Designing a minibinder against TsaE

The target is TsaE, a tRNA threonylcarbamoyladenosine biosynthesis protein from a Bdellovibrionales bacterium. Its site consists mostly of helices and loops, where aromatic residues, leucines and prolines lie among charged side chains.

Target sequence: MSGPKIIENLDQYREWVQQVLVPSLSDREVLLLTGPVGVGKTQLVRYLVEALGAHEACSPSFAIHNCYEVIDRRIDHVDLYRLEDEQDLESTGFWDFFLEPRGLIIIEWAERLDSDYLPPGWTLRQVDLAFIDEGQESQRRSVNLLELRPRSN

Starting binder, 92 residues: SKQAEREFEAMIQPMNAKTLTALGEIIAAKAAIIQNQIEILMDKKIRSKAEEARVKELKAILRTLPKQWFKTHKRLKEAREEAIAKGEDPNN

In silico complex, binder last:
Amino acid sequence: MSGPKIIENLDQYREWVQQVLVPSLSDREVLLLTGPVGVGKTQLVRYLVEALGAHEACSPSFAIHNCYEVIDRRIDHVDLYRLEDEQDLESTGFWDFFLEPRGLIIIEWAERLDSDYLPPGWTLRQVDLAFIDEGQESQRRSVNLLELRPRSN
Amino acid sequence: SKQAEREFEAMIQPMNAKTLTALGEIIAAKAAIIQNQIEILMDKKIRSKAEEARVKELKAILRTLPKQWFKTHKRLKEAREEAIAKGEDPNN
């Protein structure tokens, strides 16, 4: 298991996504994005969609859910920042994401939902992003890719 | 259906953490078995009417399992917190 990667700029970030994150994706994967506001979680999603060659594919449920398709899998991106209760999850069709035989589910603000609540049969990994330099304007980030739960079936 | 969901919630409400953990394992095993059965049937070039009906039935069951997993584990967390608050073993 590799330690955190230091990202010096956006080109290195895109390169890390292309060379490390994408090749390591399982057939059924949930990525839990963590880190402070402005650290680059949404930018990660953009680079990931780009690297997979995915296209926007569904009518988004406003700011909570975006979906994309690539040849062999669906990608669902959900931002749980405004999650108030379980009814909000059901209205997005959140639980239906887990029915796909192949898929990538990307969850921002995943701490709003206990990861133990997520269905089995999916690999759960956390992408933890942090600022490195304090008190100075900096593009430097650390990115740490952690496995939380291997696919159980 | 809303009635089936209410019945499931009522069933798990009195369970302790040990029973809820076991239920979660059963739900996971059931999901895996159903997914495998669907894959076997869907790999066939030609399916009979009975096999098509079976796939439809299996998919309907499968759609219920993510919420059952969620509710079971949410209840499990609550049961553990209740046990801790009473000074009891949170895993039983």
């Amino acid at each position: 298991m590799s330690g955190p990667k230091i990202i010096e700029n956006l080109d290195q970030y895109r390169e890390w996504v292309q060379q490390v994150l994408v090749p390591s994706l399982s057939d059924r994967e949930v990525l839990l994005l963590t880190g402070p506001v402005g650290v680059g979680k949404t930018q990660l999603v953009r680079y990931l969609v780009e690297a997979l060659g995915a296209h926007e594919a569904c009518s988004p449920s406003f700011a909570i859910h975006n979906c994309y398709e690539v040849i062999d899998r669906r990608i669902d991106h959900v931002d749980l920042y405004r999650l108030e209760d379980e009814q909000d999850l059901e209205s997005t069709g959140f639980w239906d994401f887990f029915l796909e035989p192949r898929g990538l589910i990307i969850i921002e603000w995943a701490e709003r939902l206990d990861s133990d609540y997520l269905p089995p049969g999916w690999t759960l990994r956390q992408v933890d992003l942090a600022f490195i330099d304090e008190g100075q304007e900096s593009q430097r980030r650390s990115v740490n890719l952690l496995e939380l739960r291997p696919r159980s079936n | 259906s809303k009635q089936a969901e209410r019945e499931f919630e009522a069933m798990i409400q009195p369970m302790n953490a040990k029973t809820l953990t076991a239920l979660g394992e059963i739900i996971a095993a059931k999901a895996a078995i159903i997914q495998n059965q669907i894959e076997i049937l869907m790999d066939k070039k030609i399916r009979s009417k009975a096999e098509e009906a079976r796939v439809k039935e299996l998919k309907a069951i499968l759609r219920t399992l993510p919420k059952q997993w969620f509710k079971t584990h949410k209840r499990l967390k609550e049961a553990r917190e209740e046990a801790i608050a009473k000074g009891e073993d949170p895993n039983n």

All structures and binding effects here come from computation, so they are plausible estimates rather than measurements. Each round mutates the parent sequence, meaning the best design so far.

Round 1. Problem: What happens when binder Gln35 goes to Leu in helix 2 and His73 to Gln in helix 3? Solution: The design ranks higher and becomes the parent sequence. Position 35 trades a hydrogen bond to target Asn153 for packing against target Arg28, while position 73 stays against target Tyr117. Nearby, binder Asn36 gains a hydrogen bond to that arginine, and binder Ile38 meets target Pro101. Leucine may suit the arginine's hydrocarbon stem, but neither mutation can be credited alone.

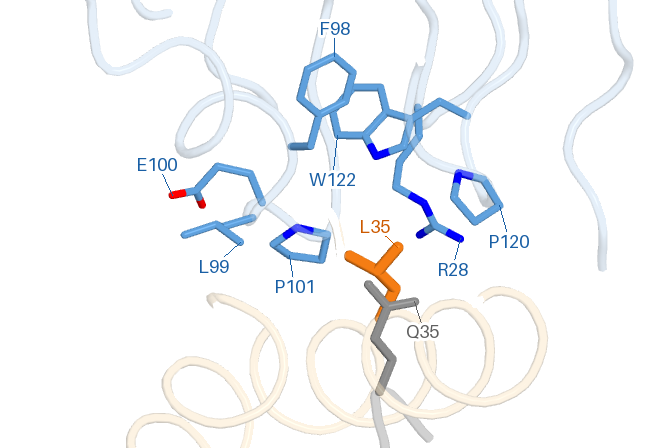
Gln35 to Leu near target Arg28, Leu99 and Pro101, with the old side chain gray, the new one orange and target residues blue. Each close-up shows one of several predicted models, with close polar atoms joined by dashes; the discussion ignores those that don't recur across predictions.

Round 2. Problem: Does Lys59 to Arg, in binder helix 3, matter when the charge stays the same? Solution: It brings a predicted gain and is kept. Arginine preserves the salt bridge to target Glu100 and adds a hydrogen bond to the backbone of target Leu99. Its broad guanidinium group probably helps by serving both partners at once.

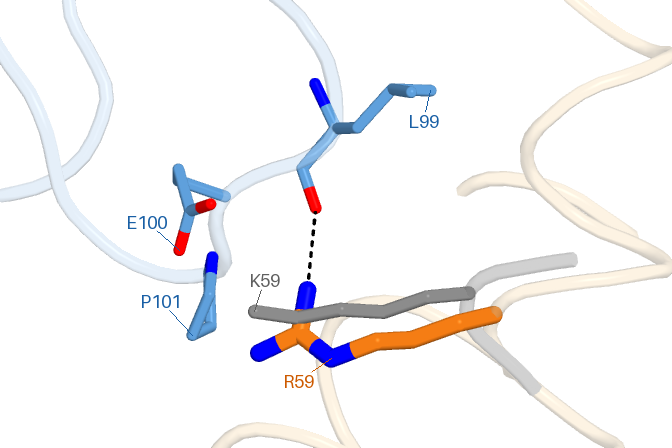
Lys59 to Arg beside target Leu99, Glu100 and Pro101.

Round 3. Problem: How does the binder fare with Glu39 to Phe in helix 2 and Gln73 to Met in helix 3? Solution: It ranks far lower, and both mutations are dropped. Glu39 had formed salt bridges with target Arg28 and Arg102, despite the like charge of target Asp27 nearby, and Gln73 had rested on target Tyr117. The variant cannot be placed reliably on the target, so its contacts are unknown and the blame cannot be divided.

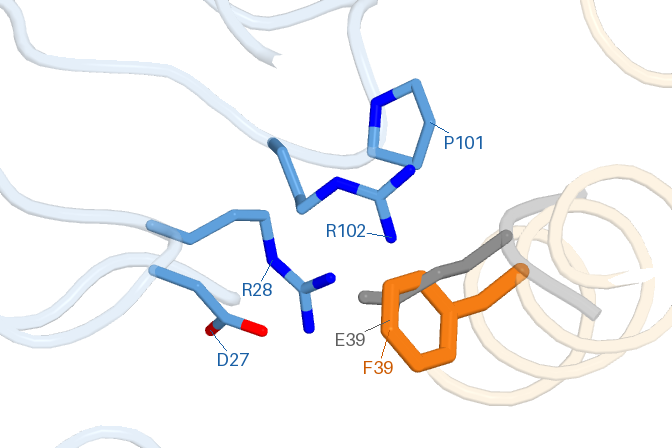
Glu39 to Phe, overlaid on the parent's pose, near target Asp27, Arg28 and Arg102.

Round 4. Problem: What follows from Ile27 to Val in binder helix 2, together with Pro66 to Met in helix 3? Solution: The ranking is about the same, and the parent sequence stays. Ile27 only grazed target Pro120, and valine makes no lasting contact. Methionine keeps the proline's contact with target Pro119 but exchanges target Trp95 and Leu99 for Phe98, perhaps an even trade. The hydrogen bond from binder Asn36 to target Arg28 also disappears.

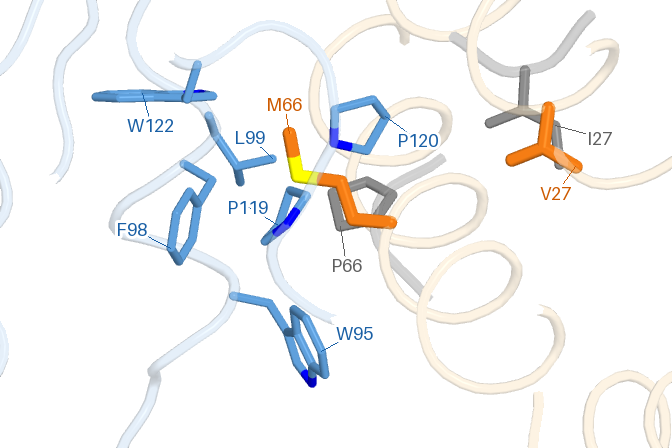
Pro66 to Met and Ile27 to Val, with target Trp95, Phe98, Pro119 and Pro120.

Round 5. Problem: What if binder Glu39 goes to Gln, keeping its shape without its charge? Solution: The predicted loss is large, and the mutation is discarded. No dependable pose emerges. A neutral amide cannot form glutamate's salt bridges to target Arg28 and Arg102, but that alone does not establish the cause.

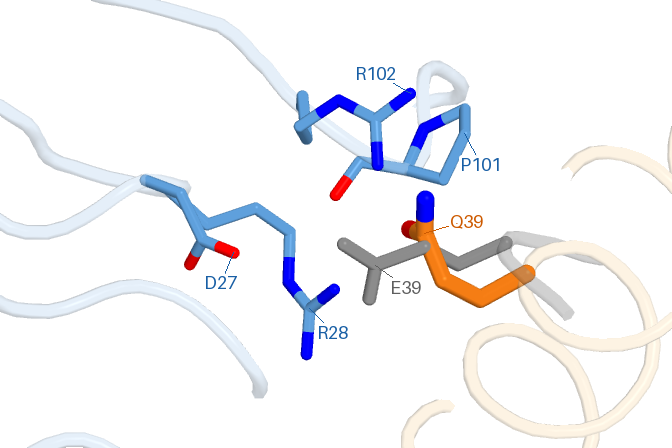
Glu39 to Gln, overlaid on the parent's pose, near target Arg28, Pro101 and Arg102.

Round 6. Problem: What does Asn36 to Trp do in binder helix 2? Solution: It is predicted to destabilize the complex, so asparagine stays. The hydrogen bond to target Arg28 goes, the indole finds no steady partner, and binder Leu35 loses touch with target Gly121. Both contacts also vanish in round 4 without a net penalty, so the bulky, unpartnered ring may be the trouble.

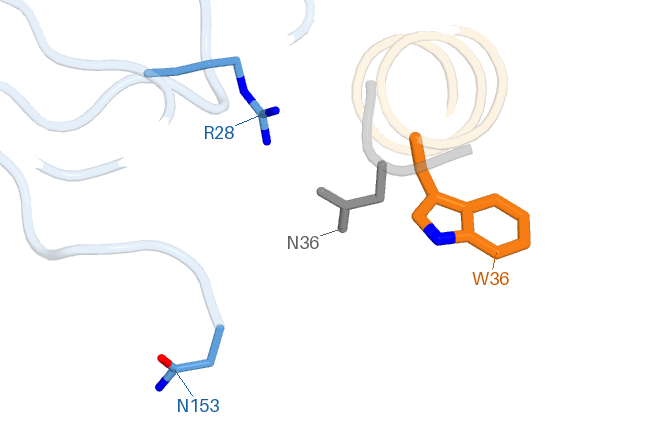
Asn36 to Trp with target Arg28 and Asn153.

Round 7. Problem: How does Leu35 to His, in binder helix 2, compare? Solution: It ranks far lower, and leucine is retained. Histidine still lies against target Arg28, exchanges target Gly121 for Leu99, and hydrogen bonds to the backbone of target Phe98, while binder Asn36 loses its hydrogen bond. These contacts hardly explain so large a drop, though partly burying a polar ring may be costly.

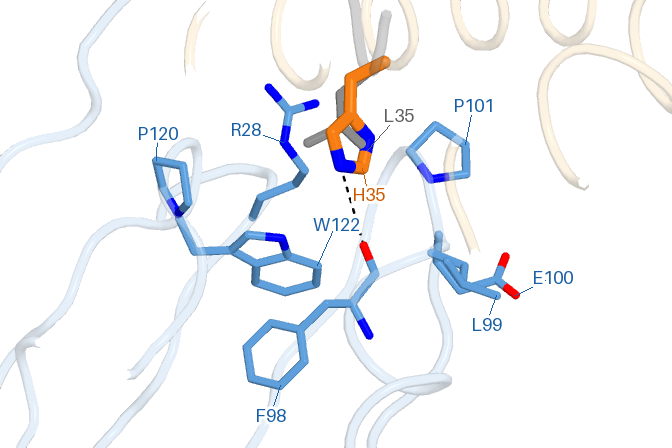
Leu35 to His among target Arg28, Phe98 and Leu99.

Round 8. Problem: What comes of pairing Glu39 to Tyr in binder helix 2 with Leu62 to Glu in helix 3? Solution: The result is a predicted loss, and neither is kept. Tyr39 leans on target Arg102 without the former salt bridges, and binder Asp43 loses its own bridge to that arginine. Glu62 pairs with target Arg28 and, like the leucine before it, touches target Leu99. A charge beside that nonpolar residue may be unfavorable, but either mutation could be responsible.

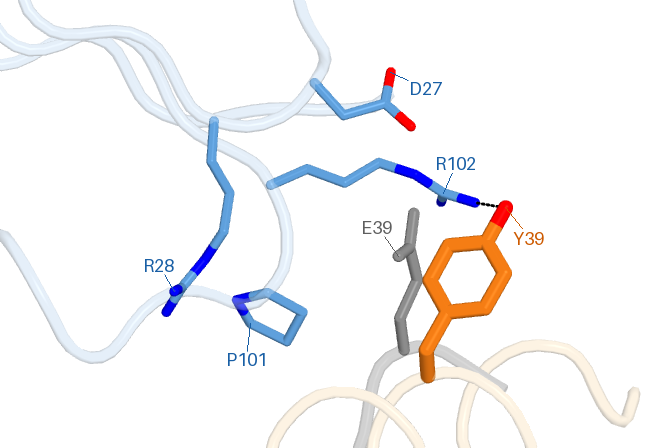
Glu39 to Tyr near target Arg28, Pro101 and Arg102.

Round 9. Problem: And if binder Glu39 goes to Ala, leaving only a methyl group? Solution: Predicted stability is essentially unchanged, and the parent sequence stands. Alanine merely brushes target Pro101 and Arg102, and both of the glutamate's salt bridges are gone. Those bridges therefore seem dispensable, and lost charge cannot by itself explain round 5. The contacts leave open why alanine is tolerated when glutamine is not.

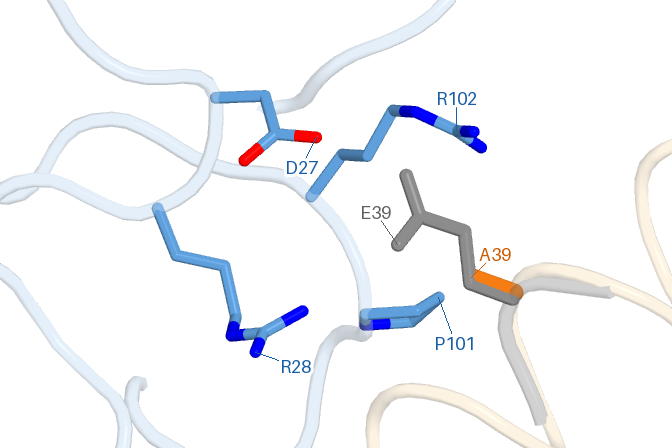
Glu39 to Ala near target Arg28, Pro101 and Arg102.

Round 10. Problem: What is the effect of Asp43 to Gln in binder helix 2? Solution: The design ranks about level and is not adopted. The salt bridge to target Arg102 disappears, and glutamine finds no regular partner. A new bridge between binder Lys71 and target Glu86 might compensate, or the original may simply be worth little.

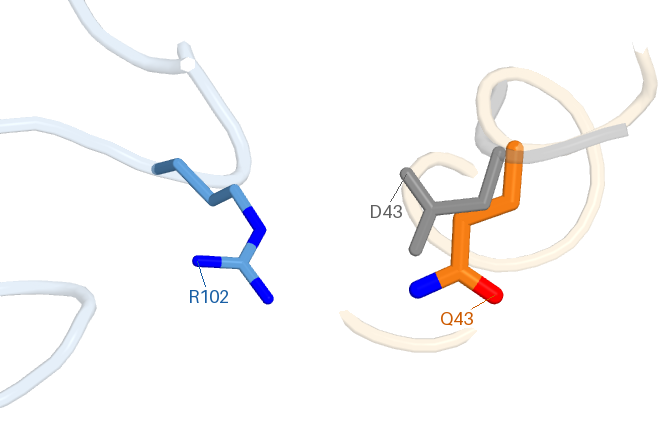
Asp43 to Gln beside target Arg102.

Round 11. Problem: How does the complex respond to Phe70 to Ile in binder helix 3? Solution: The mutation is predicted to destabilize it and is set aside. Isoleucine still reaches target Trp95 and Tyr117 but no longer Glu86, and binder Pro66 and Lys67 both lose contact with that tryptophan. The flat ring probably fills this space better than a shorter, branched side chain.

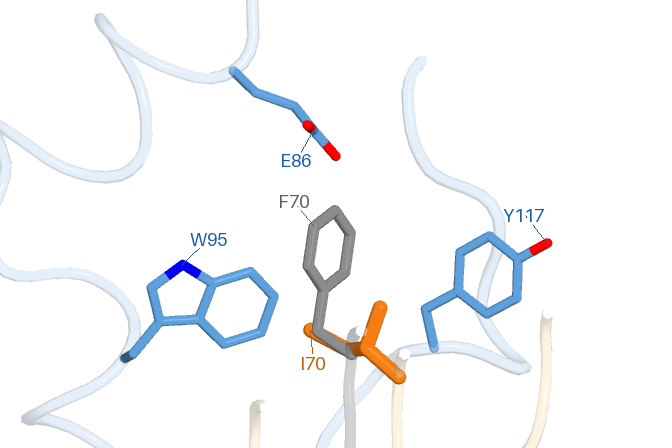
Phe70 to Ile among target Glu86, Trp95 and Tyr117.

Round 12. Problem: What should we expect from Pro66 to Tyr in binder helix 3? Solution: It is predicted to stabilize the complex and joins the parent sequence. Tyrosine keeps the contacts with target Trp95, Leu99 and Pro119 and extends to Phe98 and Pro120. It also hydrogen bonds to target Trp122 and the Phe98 backbone, while binder Phe70 gains contact with target Leu89. The ring seems to fill a nonpolar hollow while its hydroxyl finds polar partners.

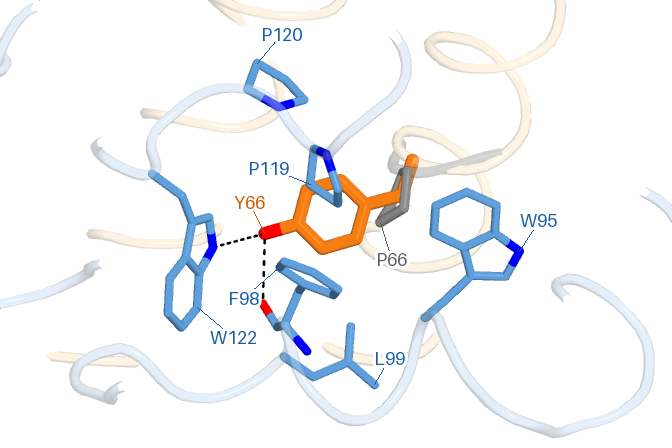
Pro66 to Tyr among target Trp95, Phe98, Pro119 and Trp122.

Round 13. Problem: Where do Tyr66 to Leu and Lys77 to Trp, both in binder helix 3, leave the design? Solution: It ranks lower, so the parent sequence is retained. Leucine touches only target Phe98 and Pro119 and cannot make tyrosine's hydrogen bonds. Trp77 gives up a salt bridge to target Asp114 for glancing contact with that residue and target Tyr117. Either change could account for the result.

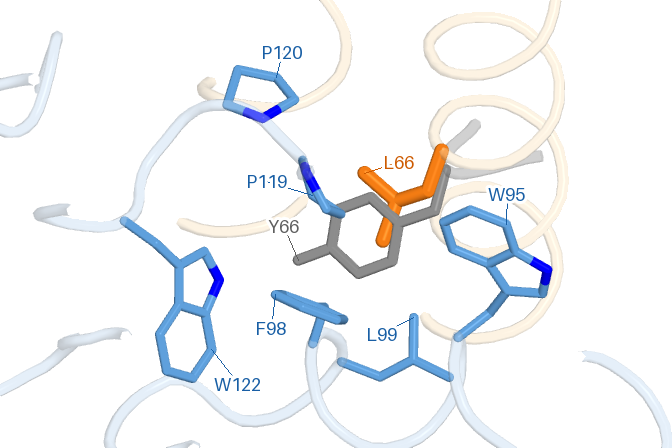
Tyr66 to Leu among target Phe98, Pro119 and Trp122.

Round 14. Problem: What about a nonpolar replacement in binder helix 2, Asp43 to Ile? Solution: The ranking hardly moves, and aspartate stays. Isoleucine makes no persistent contact, and target Arg102 loses its salt bridges to binder positions 43 and 39. Together with round 10, this suggests that these charge pairs add little, perhaps because water competes for them.

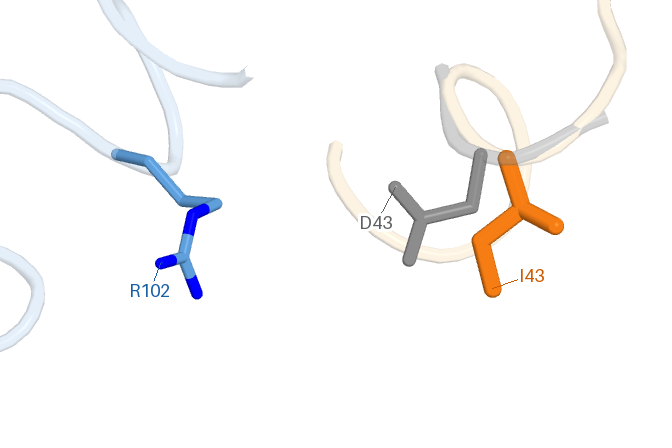
Asp43 to Ile beside target Arg102.

Round 15. Problem: What does Trp69 to Pro do in binder helix 3? Solution: It brings a large predicted loss and is rejected. Tryptophan had lain against target Tyr117 and Pro120 and hydrogen bonded to the target backbone at Asp116 and Leu118. Proline only skims that tyrosine, and binder Tyr66, Phe70 and Gln73 lose contacts too. Removing the indole and disturbing the helix may both contribute.

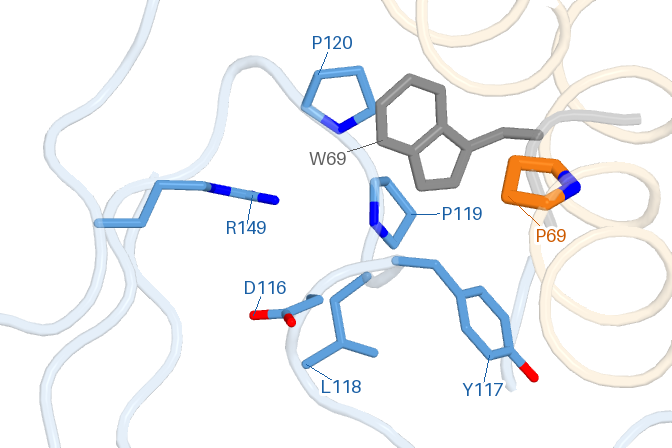
Trp69 to Pro near target Asp116, Tyr117, Leu118 and Pro120.

The best design comes from round 12 and ranks far higher than the start, with a confidently predicted interface. It carries Gln35 to Leu, Lys59 to Arg, Pro66 to Tyr and His73 to Gln.

Final sequence: SKQAEREFEAMIQPMNAKTLTALGEIIAAKAAIILNQIEILMDKKIRSKAEEARVKELRAILRTLYKQWFKTQKRLKEAREEAIAKGEDPNN

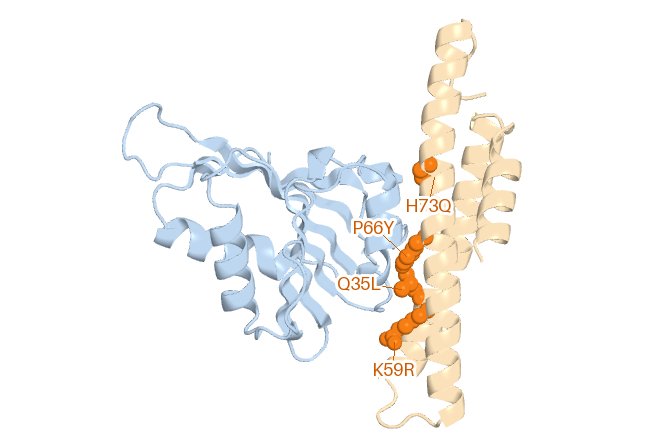
The final complex, with the target pale blue, the binder pale orange and side chains that differ from the start as orange spheres.

What, then, does this target want? The predictions favor an aromatic cluster on binder helix 3. Tyr66 supplies a ring and a hydroxyl near target Phe98 and Trp122, Trp69 supplies packing and hydrogen bonds along target residues 116 to 120, and Phe70 spans target Trp95 and Tyr117. Beside this cluster, they favor arginine at binder position 59, engaging target Glu100 and the Leu99 backbone, and leucine at binder position 35, against target Arg28.

The salt bridges to target Arg102 appear optional. Binder position 43 accepts glutamine or isoleucine, whereas position 39 is best left as glutamate or trimmed to alanine. In the binder, the predictions argue against glutamine at 39 and, less certainly, aromatic rings there, as well as histidine at 35, tryptophan at 36, proline at 69 and isoleucine at 70.